Client: The target is a nucleotidyltransferase domain-containing protein from candidate-phyla bacteria, with this sequence: MRTKITKDDGIRIAKELKKLFVKRGYPIKELRIFGSVSRDDTNPQSDIDIAVLCSPFLKTKHDENTQFLLDSKEVDLRIQTICLHPEDLDNKYFGLAQEIKKNGIKI

The binder is a nanobody, numbered sequentially along its chain, and it starts as: EVQLVESGGGLVQTGDSLRLSCAASGSTISDYIMAWFRQAPGKQRELVARVFPSGSTYYADFAKVRFTISRDTAKQTVYLQMSSLRPEDTAVYYCAVDKPPTRYWGQGTQVTVSS

Predicted complex (target, then binder):
Amino acid sequence: MRTKITKDDGIRIAKELKKLFVKRGYPIKELRIFGSVSRDDTNPQSDIDIAVLCSPFLKTKHDENTQFLLDSKEVDLRIQTICLHPEDLDNKYFGLAQEIKKNGIKI
Amino acid sequence: EVQLVESGGGLVQTGDSLRLSCAASGSTISDYIMAWFRQAPGKQRELVARVFPSGSTYYADFAKVRFTISRDTAKQTVYLQMSSLRPEDTAVYYCAVDKPPTRYWGQGTQVTVSS
Repeated sequence: MRTKITKDDGIRIAKELKKLFVKRGYPIKELRIFGSVSRDDTNPQSDIDIAVLCSPFLKTKHDENTQFLLDSKEVDLRIQTICLHPEDLDNKYFGLAQEIKKNGIKI
Repeated sequence: EVQLVESGGGLVQTGDSLRLSCAASGSTISDYIMAWFRQAPGKQRELVARVFPSGSTYYADFAKVRFTISRDTAKQTVYLQMSSLRPEDTAVYYCAVDKPPTRYWGQGTQVTVSS
């Protein structure tokens, strides 16, 4: 039986992910939880949505995100990441980034 | 299929230098993150160094001064130059390539540093 992911569970898991990413040498600046876990509004099938703010280290944000997803499986299989660069948080036309900036839980 | 073969390990004395090699086949190493990890008895496998496709490198704190990761794309080989070796560097050293969704590992090469 799967239990519901609480906001506190999500925060603990995101902190573990941050520690792993630092140990793996990624140029991360911060992590933020967003989505249903951040609102404490999950069901057993919910993902743990985590924004990863980093300096560029691969050719595209897609490649960087794929790399983050590879390592995230060592922490929790429910993690879904989105890679952001610093300029994304200042881009008023990037709606998801603005929601994460406004409402995301900083780790 | 990516295959990685490590070589260059052995028994050395404190203060010695050693160069590990990792020959890669089935992939172009300059396209992917390549890394060296190590695992000492009773400990978890830990990152030693990485080289990114750009050529940028990252080192764990214990490796920053004494170890250098490099690559030769013509030979499809990644190196770990280790100097000023200490007994605490004793471990199995593993080469890895990240081709998401999979990380491929070599079988490892033993490095033993005697006092």

Where does it sit?

Consultant: On target helices bearing Arg24, Thr66, Gln67, Leu70, Asp71 and Glu74, and loops bearing Gly25, Tyr26, Phe57 and Leu58. The binder's CDR2 and framework gather around Arg24 and the loops, while CDR1 and CDR3 meet the helix containing Gln67. All structures and binding effects here are computed, not measured in a laboratory.

Client: The first trial is Tyr58→Asp, in CDR2. Is that an upgrade or a downgrade?

Consultant: A large predicted downgrade. The binder's Tyr58 rests against target Arg24 and Gly25, whereas the variant has no reliable placement. Aspartate might seem a natural partner for arginine, but it probably cannot replace the ring's broad contact surface.

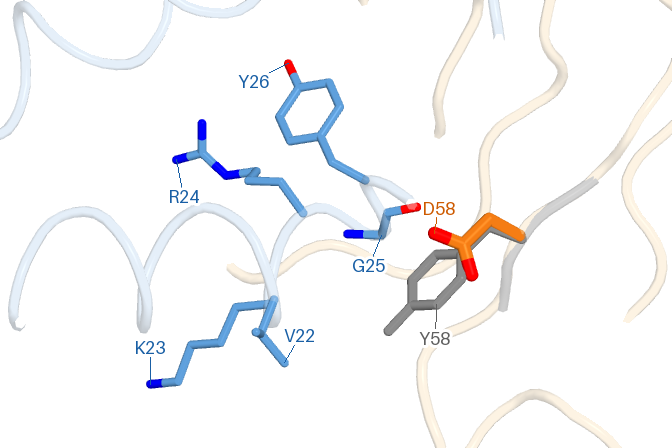
Tyr58→Asp laid onto the reference pose near target Arg24 and Gly25, with the old side chain gray, the new one orange and target residues blue. The close-ups each come from a single predicted structure, whose polar contacts are dashed; some don't hold up in repeat predictions, and the text doesn't count them.

Client: True or false: Asp98→Asn, in CDR3, strengthens binding.

Consultant: False; predicted binding gets much weaker. The binder's Asp98 hydrogen-bonds to target Gln67 and lies against Leu70. Asparagine is similar in size, yet the complex becomes uncertain, suggesting that the charge or the two accepting oxygens matter.

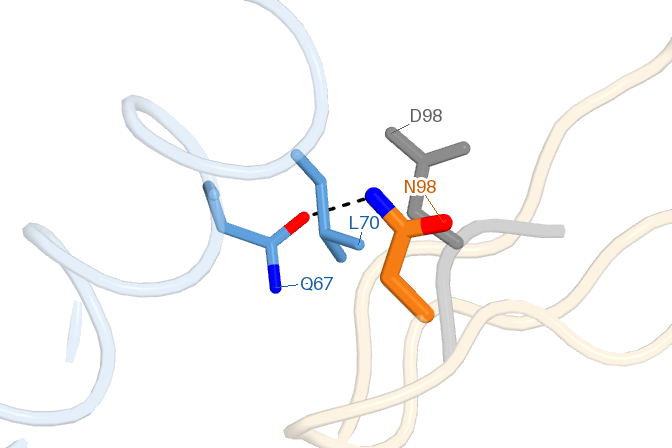
Asp98→Asn beside target Gln67 and Leu70.

Client: Characterise the outcome of Phe52→Tyr, in CDR2.

Consultant: Impaired binding, as modelled. The binder's Phe52 makes a nonpolar contact with target Phe57. The tyrosine variant's position is doubtful, so I can only infer that an added hydroxyl is awkward to accommodate there.

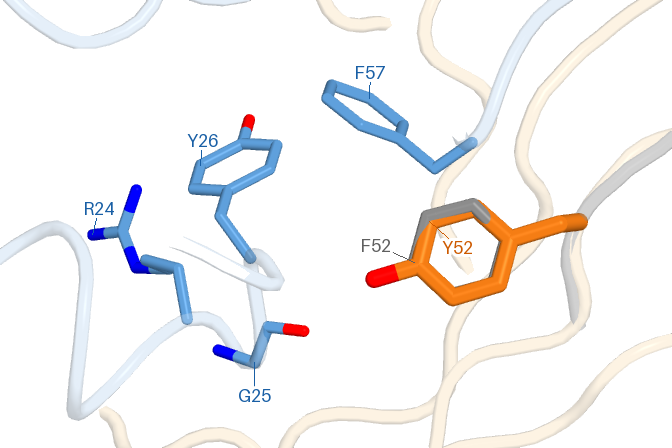
Phe52→Tyr laid onto the reference pose near target Tyr26 and Phe57.

Client: How does Pro100→Val/Arg103→Ser, both in CDR3, alter recognition of the target?

Consultant: Predicted recognition worsens sharply, leaving no dependable binding arrangement. The binder's Pro100 sits against target Thr66 and Gln67, and its Arg103 forms salt bridges with target Asp71 and Glu74. Valine loosens the backbone and serine removes the charge, but this trial cannot apportion the damage.

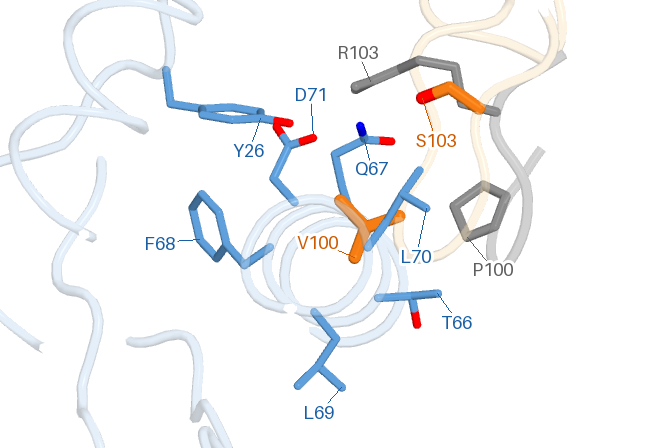
Pro100→Val/Arg103→Ser laid onto the reference pose near target Thr66, Gln67, Leu70 and Asp71.

Client: Does Arg50→Met, in CDR2, hurt binding?

Consultant: Yes, it is predicted to hurt badly. The binder's Arg50 lies along target Arg24, despite their like charges, and hydrogen-bonds to that residue's backbone and to target Tyr26. Methionine is long but cannot donate those bonds, which may explain why the variant finds no clear seat.

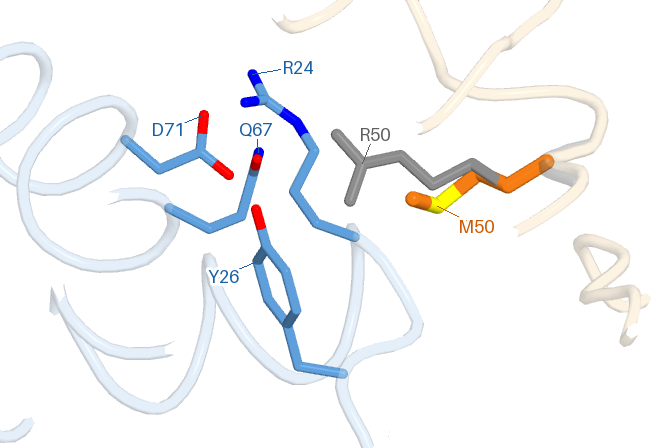
Arg50→Met laid onto the reference pose near target Arg24 and Tyr26.

Client: So if I introduce Arg50→Lys/Pro101→Phe, in CDR2 and CDR3, does binding go down?

Consultant: No, it is expected to hold about steady. Lys50 keeps the bond to target Arg24's backbone, shedding the close like-charge contact but also the packing and the Tyr26 bond. Where Pro101 only grazes target Leu70 and Lys73, Phe101 lies against target His62, Thr66 and Leu69. Meanwhile the binder's Asp98 loses its bond to Gln67. Gains and losses may cancel, and the starting design remains the reference.

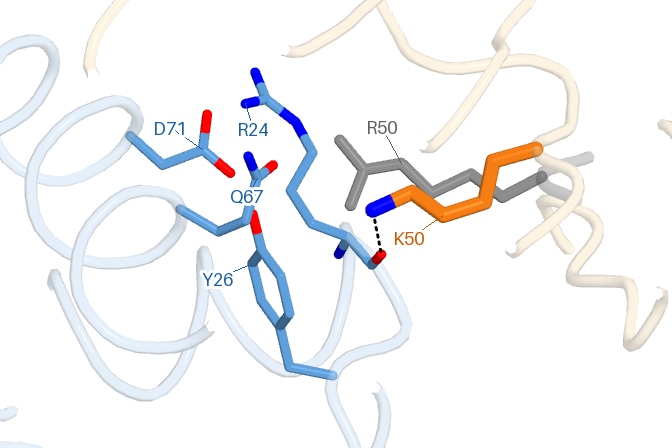
Arg50→Lys beside target Arg24 and Tyr26.

Client: Is Arg103→His an upgrade or a downgrade?

Consultant: A downgrade, by prediction, with the binding geometry unresolved. Histidine is shorter and mostly neutral, so it is unlikely to sustain the salt bridges that the binder's Arg103 makes to target Asp71 and Glu74.

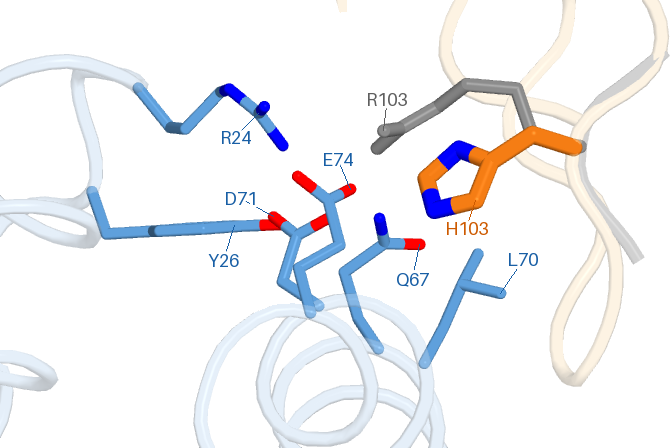
Arg103→His laid onto the reference pose near target Asp71 and Glu74.

Client: True or false: Pro100→Tyr strengthens binding.

Consultant: False; computed binding falls steeply. The compact proline fits against target Thr66 and Gln67, while the variant's contacts are uncertain. A bigger ring offers more surface, but perhaps at the cost of the loop shape that proline enforces.

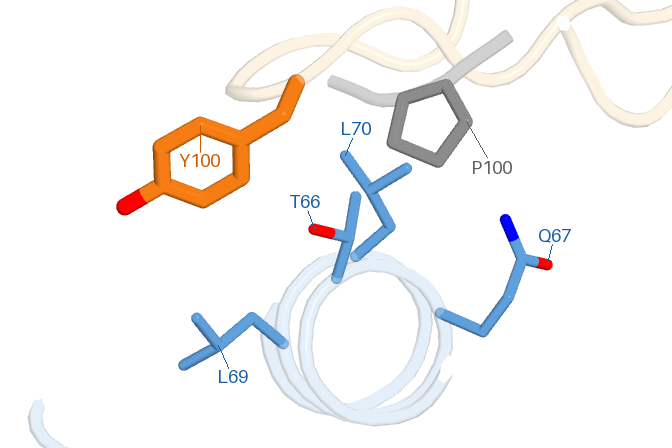
Pro100→Tyr beside target Thr66, Gln67 and Leu70.

Client: Characterise the outcome of Asp98→Glu.

Consultant: Predicted binding is impaired, and the placement is unreliable. Glutamate keeps the charge but carries it one carbon farther out. Together with the asparagine result, that suggests the contact with target Gln67 and Leu70 needs both aspartate's chemistry and its short reach.

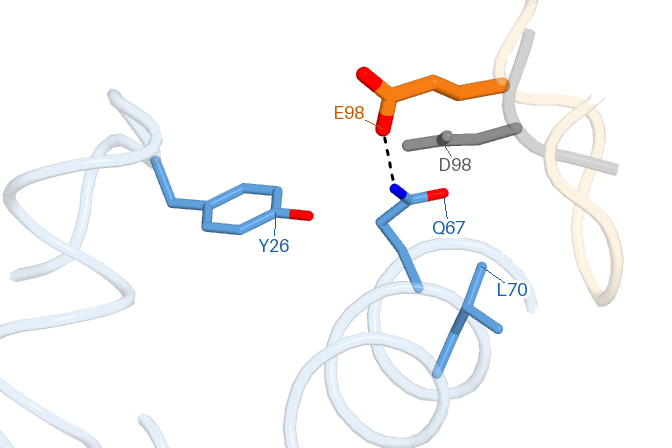
Asp98→Glu beside target Gln67 and Leu70.

Client: How does Arg50→Leu alter recognition?

Consultant: Modelled recognition becomes far worse, with no convincing complex. Like methionine, leucine has no donor to replace arginine's bonds to target Tyr26 and the Arg24 backbone. Nonpolar bulk alone seems insufficient here.

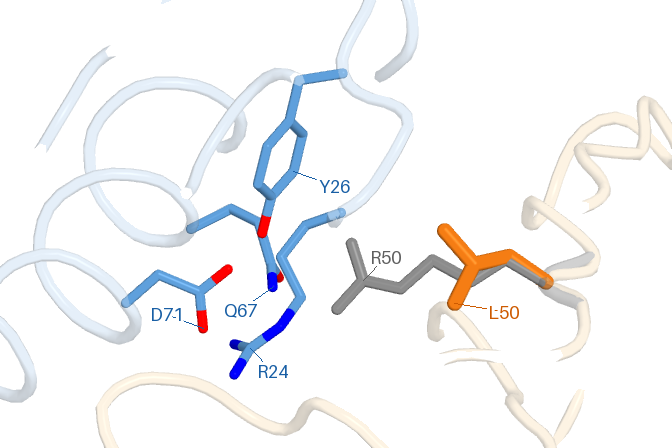
Arg50→Leu laid onto the reference pose near target Arg24 and Tyr26.

Client: Does Arg50→Lys/Thr102→Ser, in CDR2 and CDR3, hurt binding?

Consultant: No, it is predicted to help greatly, and this variant becomes the reference. Lys50 again retains the bond to target Arg24's backbone, without arginine's packing, Tyr26 bond or close like-charge contact. Ser102, like the threonine before it, only brushes target Leu70.

Client: Which replacement is responsible?

Consultant: Neither is tested alone. Less repulsion from target Arg24 could help, as could a subtle adjustment of CDR3, and this time the binder's Asp98 keeps its bond to Gln67. The contacts don't fully explain so large a gain.

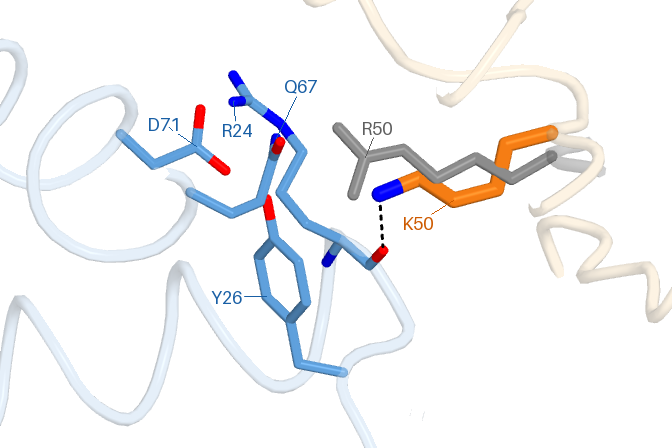
Arg50→Lys beside target Arg24, Tyr26 and Asp71.

Client: If I introduce Tyr58→Trp on that new reference, does binding go down?

Consultant: Yes, it drops heavily in the prediction, and the nanobody's position becomes unclear. Tryptophan is still aromatic, but its double ring may be too bulky for the spot tyrosine occupies against target Arg24 and Gly25.

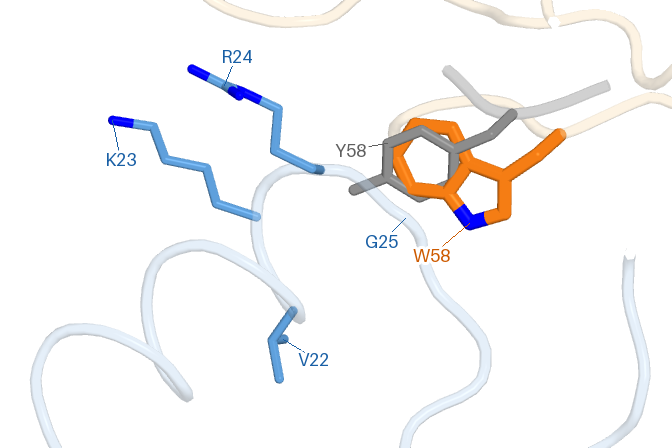
Tyr58→Trp beside target Lys23, Arg24 and Gly25.

Client: Is Pro100→Asn an upgrade or a downgrade?

Consultant: A large computed downgrade, with no trustworthy fit. In this reference the binder's Pro100 contacts target Thr66. Small, polar asparagine fares poorly just as bulky tyrosine does, pointing to proline's backbone constraint more than to size.

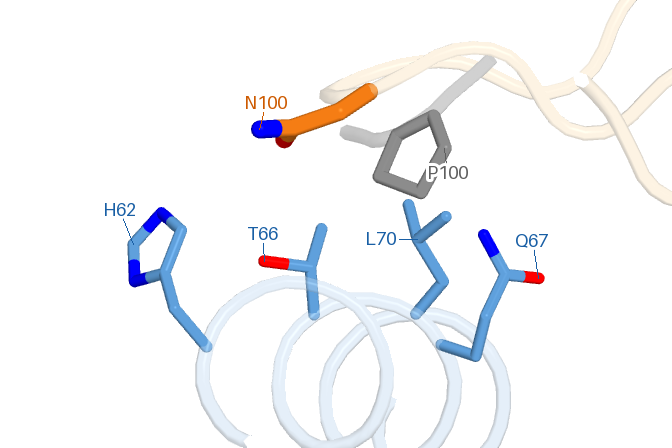
Pro100→Asn beside target Thr66 and Gln67.

Client: True or false: Ile33→Leu/Pro101→Leu, in CDR1 and CDR3, strengthens binding.

Consultant: False; expected binding is much weaker and the complex poorly defined. The binder's Ile33 leans on target Gln67, while Pro101 just skims Leu70. Different branching at 33 or a freer backbone at 101 could be responsible; the trial cannot separate them.

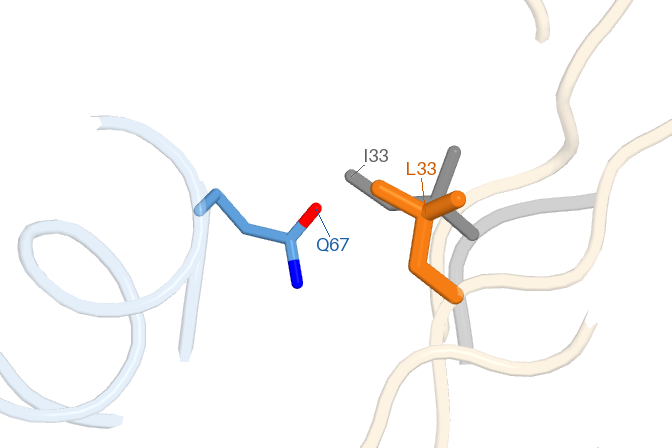
Ile33→Leu beside target Gln67.

Client: Characterise the outcome of Lys50→Tyr.

Consultant: Severely impaired predicted binding, without a settled orientation. The binder's lysine reaches target Arg24's backbone with a flexible chain. Tyrosine can also donate a hydrogen bond, but it is uncharged, and its rigid ring probably cannot aim the donor the same way.

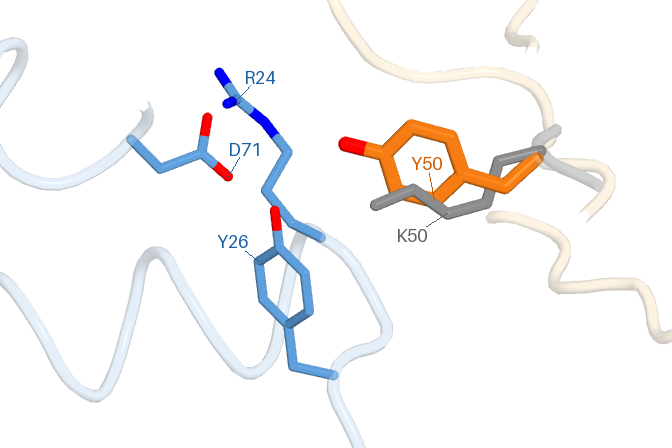
Lys50→Tyr laid onto the reference pose near target Arg24 and Tyr26.

Client: How does Tyr58→Phe alter recognition?

Consultant: Predicted recognition improves, and the replacement joins Lys50 and Ser102 in the reference. Phe58 keeps tyrosine's contacts with target Arg24 and Gly25 and adds one with target Lys23. Without the hydroxyl, the ring may settle more closely. Given the aspartate and tryptophan results, a single plain ring seems to suit this surface.

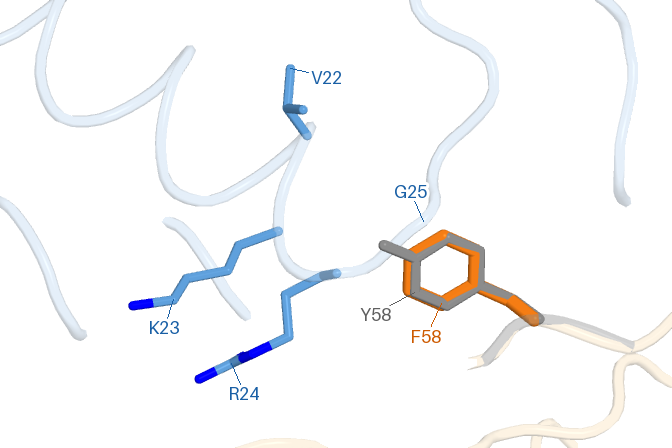
Tyr58→Phe beside target Lys23, Arg24 and Gly25.

Client: Does Lys50→Asp hurt binding?

Consultant: Yes, substantially, as modelled, and no clear docking emerges. An acid near target Arg24 sounds attractive, but the lysine's bond is to that residue's backbone. Aspartate is short and cannot donate to a carbonyl oxygen, so it probably forfeits the link.

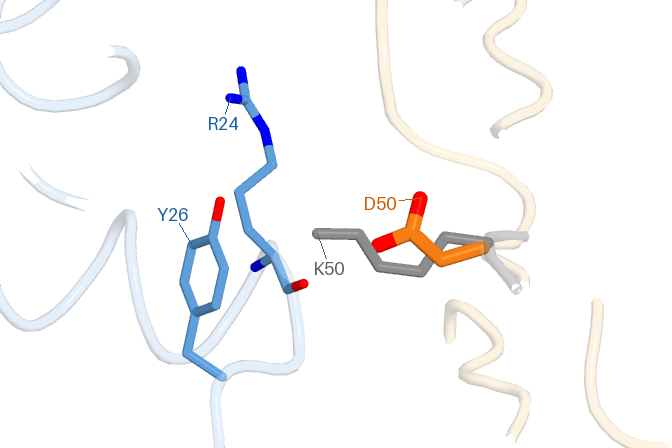
Lys50→Asp laid onto the reference pose near target Arg24 and Tyr26.

Client: And if I introduce Arg103→Asn, does binding go down?

Consultant: Yes, the predicted drop is large, and the arrangement is left in doubt. A short, neutral amide removes a like charge near target Arg24, but cannot form salt bridges with target Asp71 and Glu74. As with histidine, losing those bridges appears to outweigh any relief.

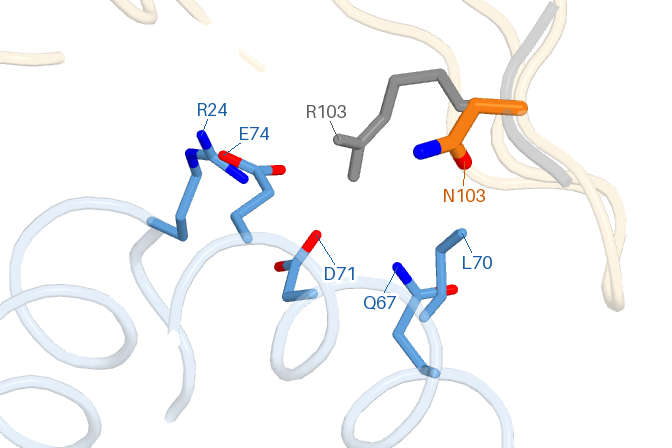
Arg103→Asn laid onto the reference pose near target Arg24, Asp71 and Glu74.

Client: Which design comes out best overall?

Consultant: The one carrying Arg50→Lys/Tyr58→Phe/Thr102→Ser, predicted to bind far better than the start, with a confidently modelled interface. It also shows the binder's Phe37 against target Arg24, and a hydrogen bond from the backbone of its Pro101 to target Lys73. Its sequence is: EVQLVESGGGLVQTGDSLRLSCAASGSTISDYIMAWFRQAPGKQRELVAKVFPSGSTFYADFAKVRFTISRDTAKQTVYLQMSSLRPEDTAVYYCAVDKPPSRYWGQGTQVTVSS

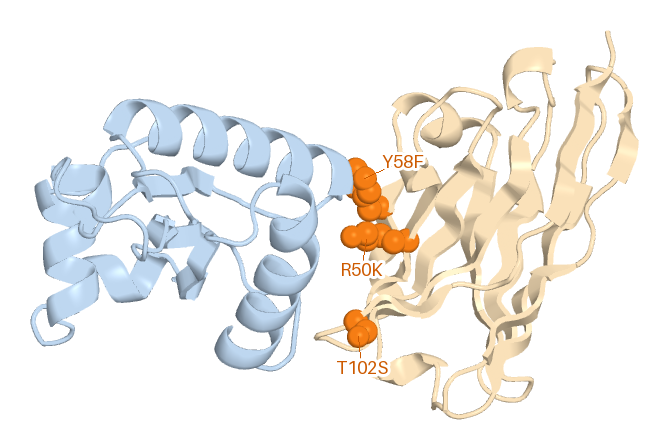
The whole final complex, with the target pale blue, the binder pale orange and the side chains that differ from the start as orange spheres.

Client: So what does this target want from a binder?

Consultant: Around target Arg24, the predictions favor a long, flexible, positive donor at binder position 50 to reach the backbone, and phenylalanine at 58 to cover Lys23 through Gly25. Lysine at 50 does best alongside Ser102, though their shares are unknown. Binder Phe52 is preferred to tyrosine against target Phe57. Along the Gln67 helix, they favor Asp98 for its hydrogen bond, Pro100 against Thr66, and Arg103 for the acidic pair Asp71 and Glu74. Binder Ile33, Phe37, Leu47 and Pro53 add packing, but none is tested alone.

The predictions argue against nonpolar, aromatic or acidic residues at 50, an acid or a double ring at 58, replacing Pro100, and neutral residues at 103. Even the close substitutes for Asp98 are disfavored, so chemical resemblance alone is a poor guide at this site.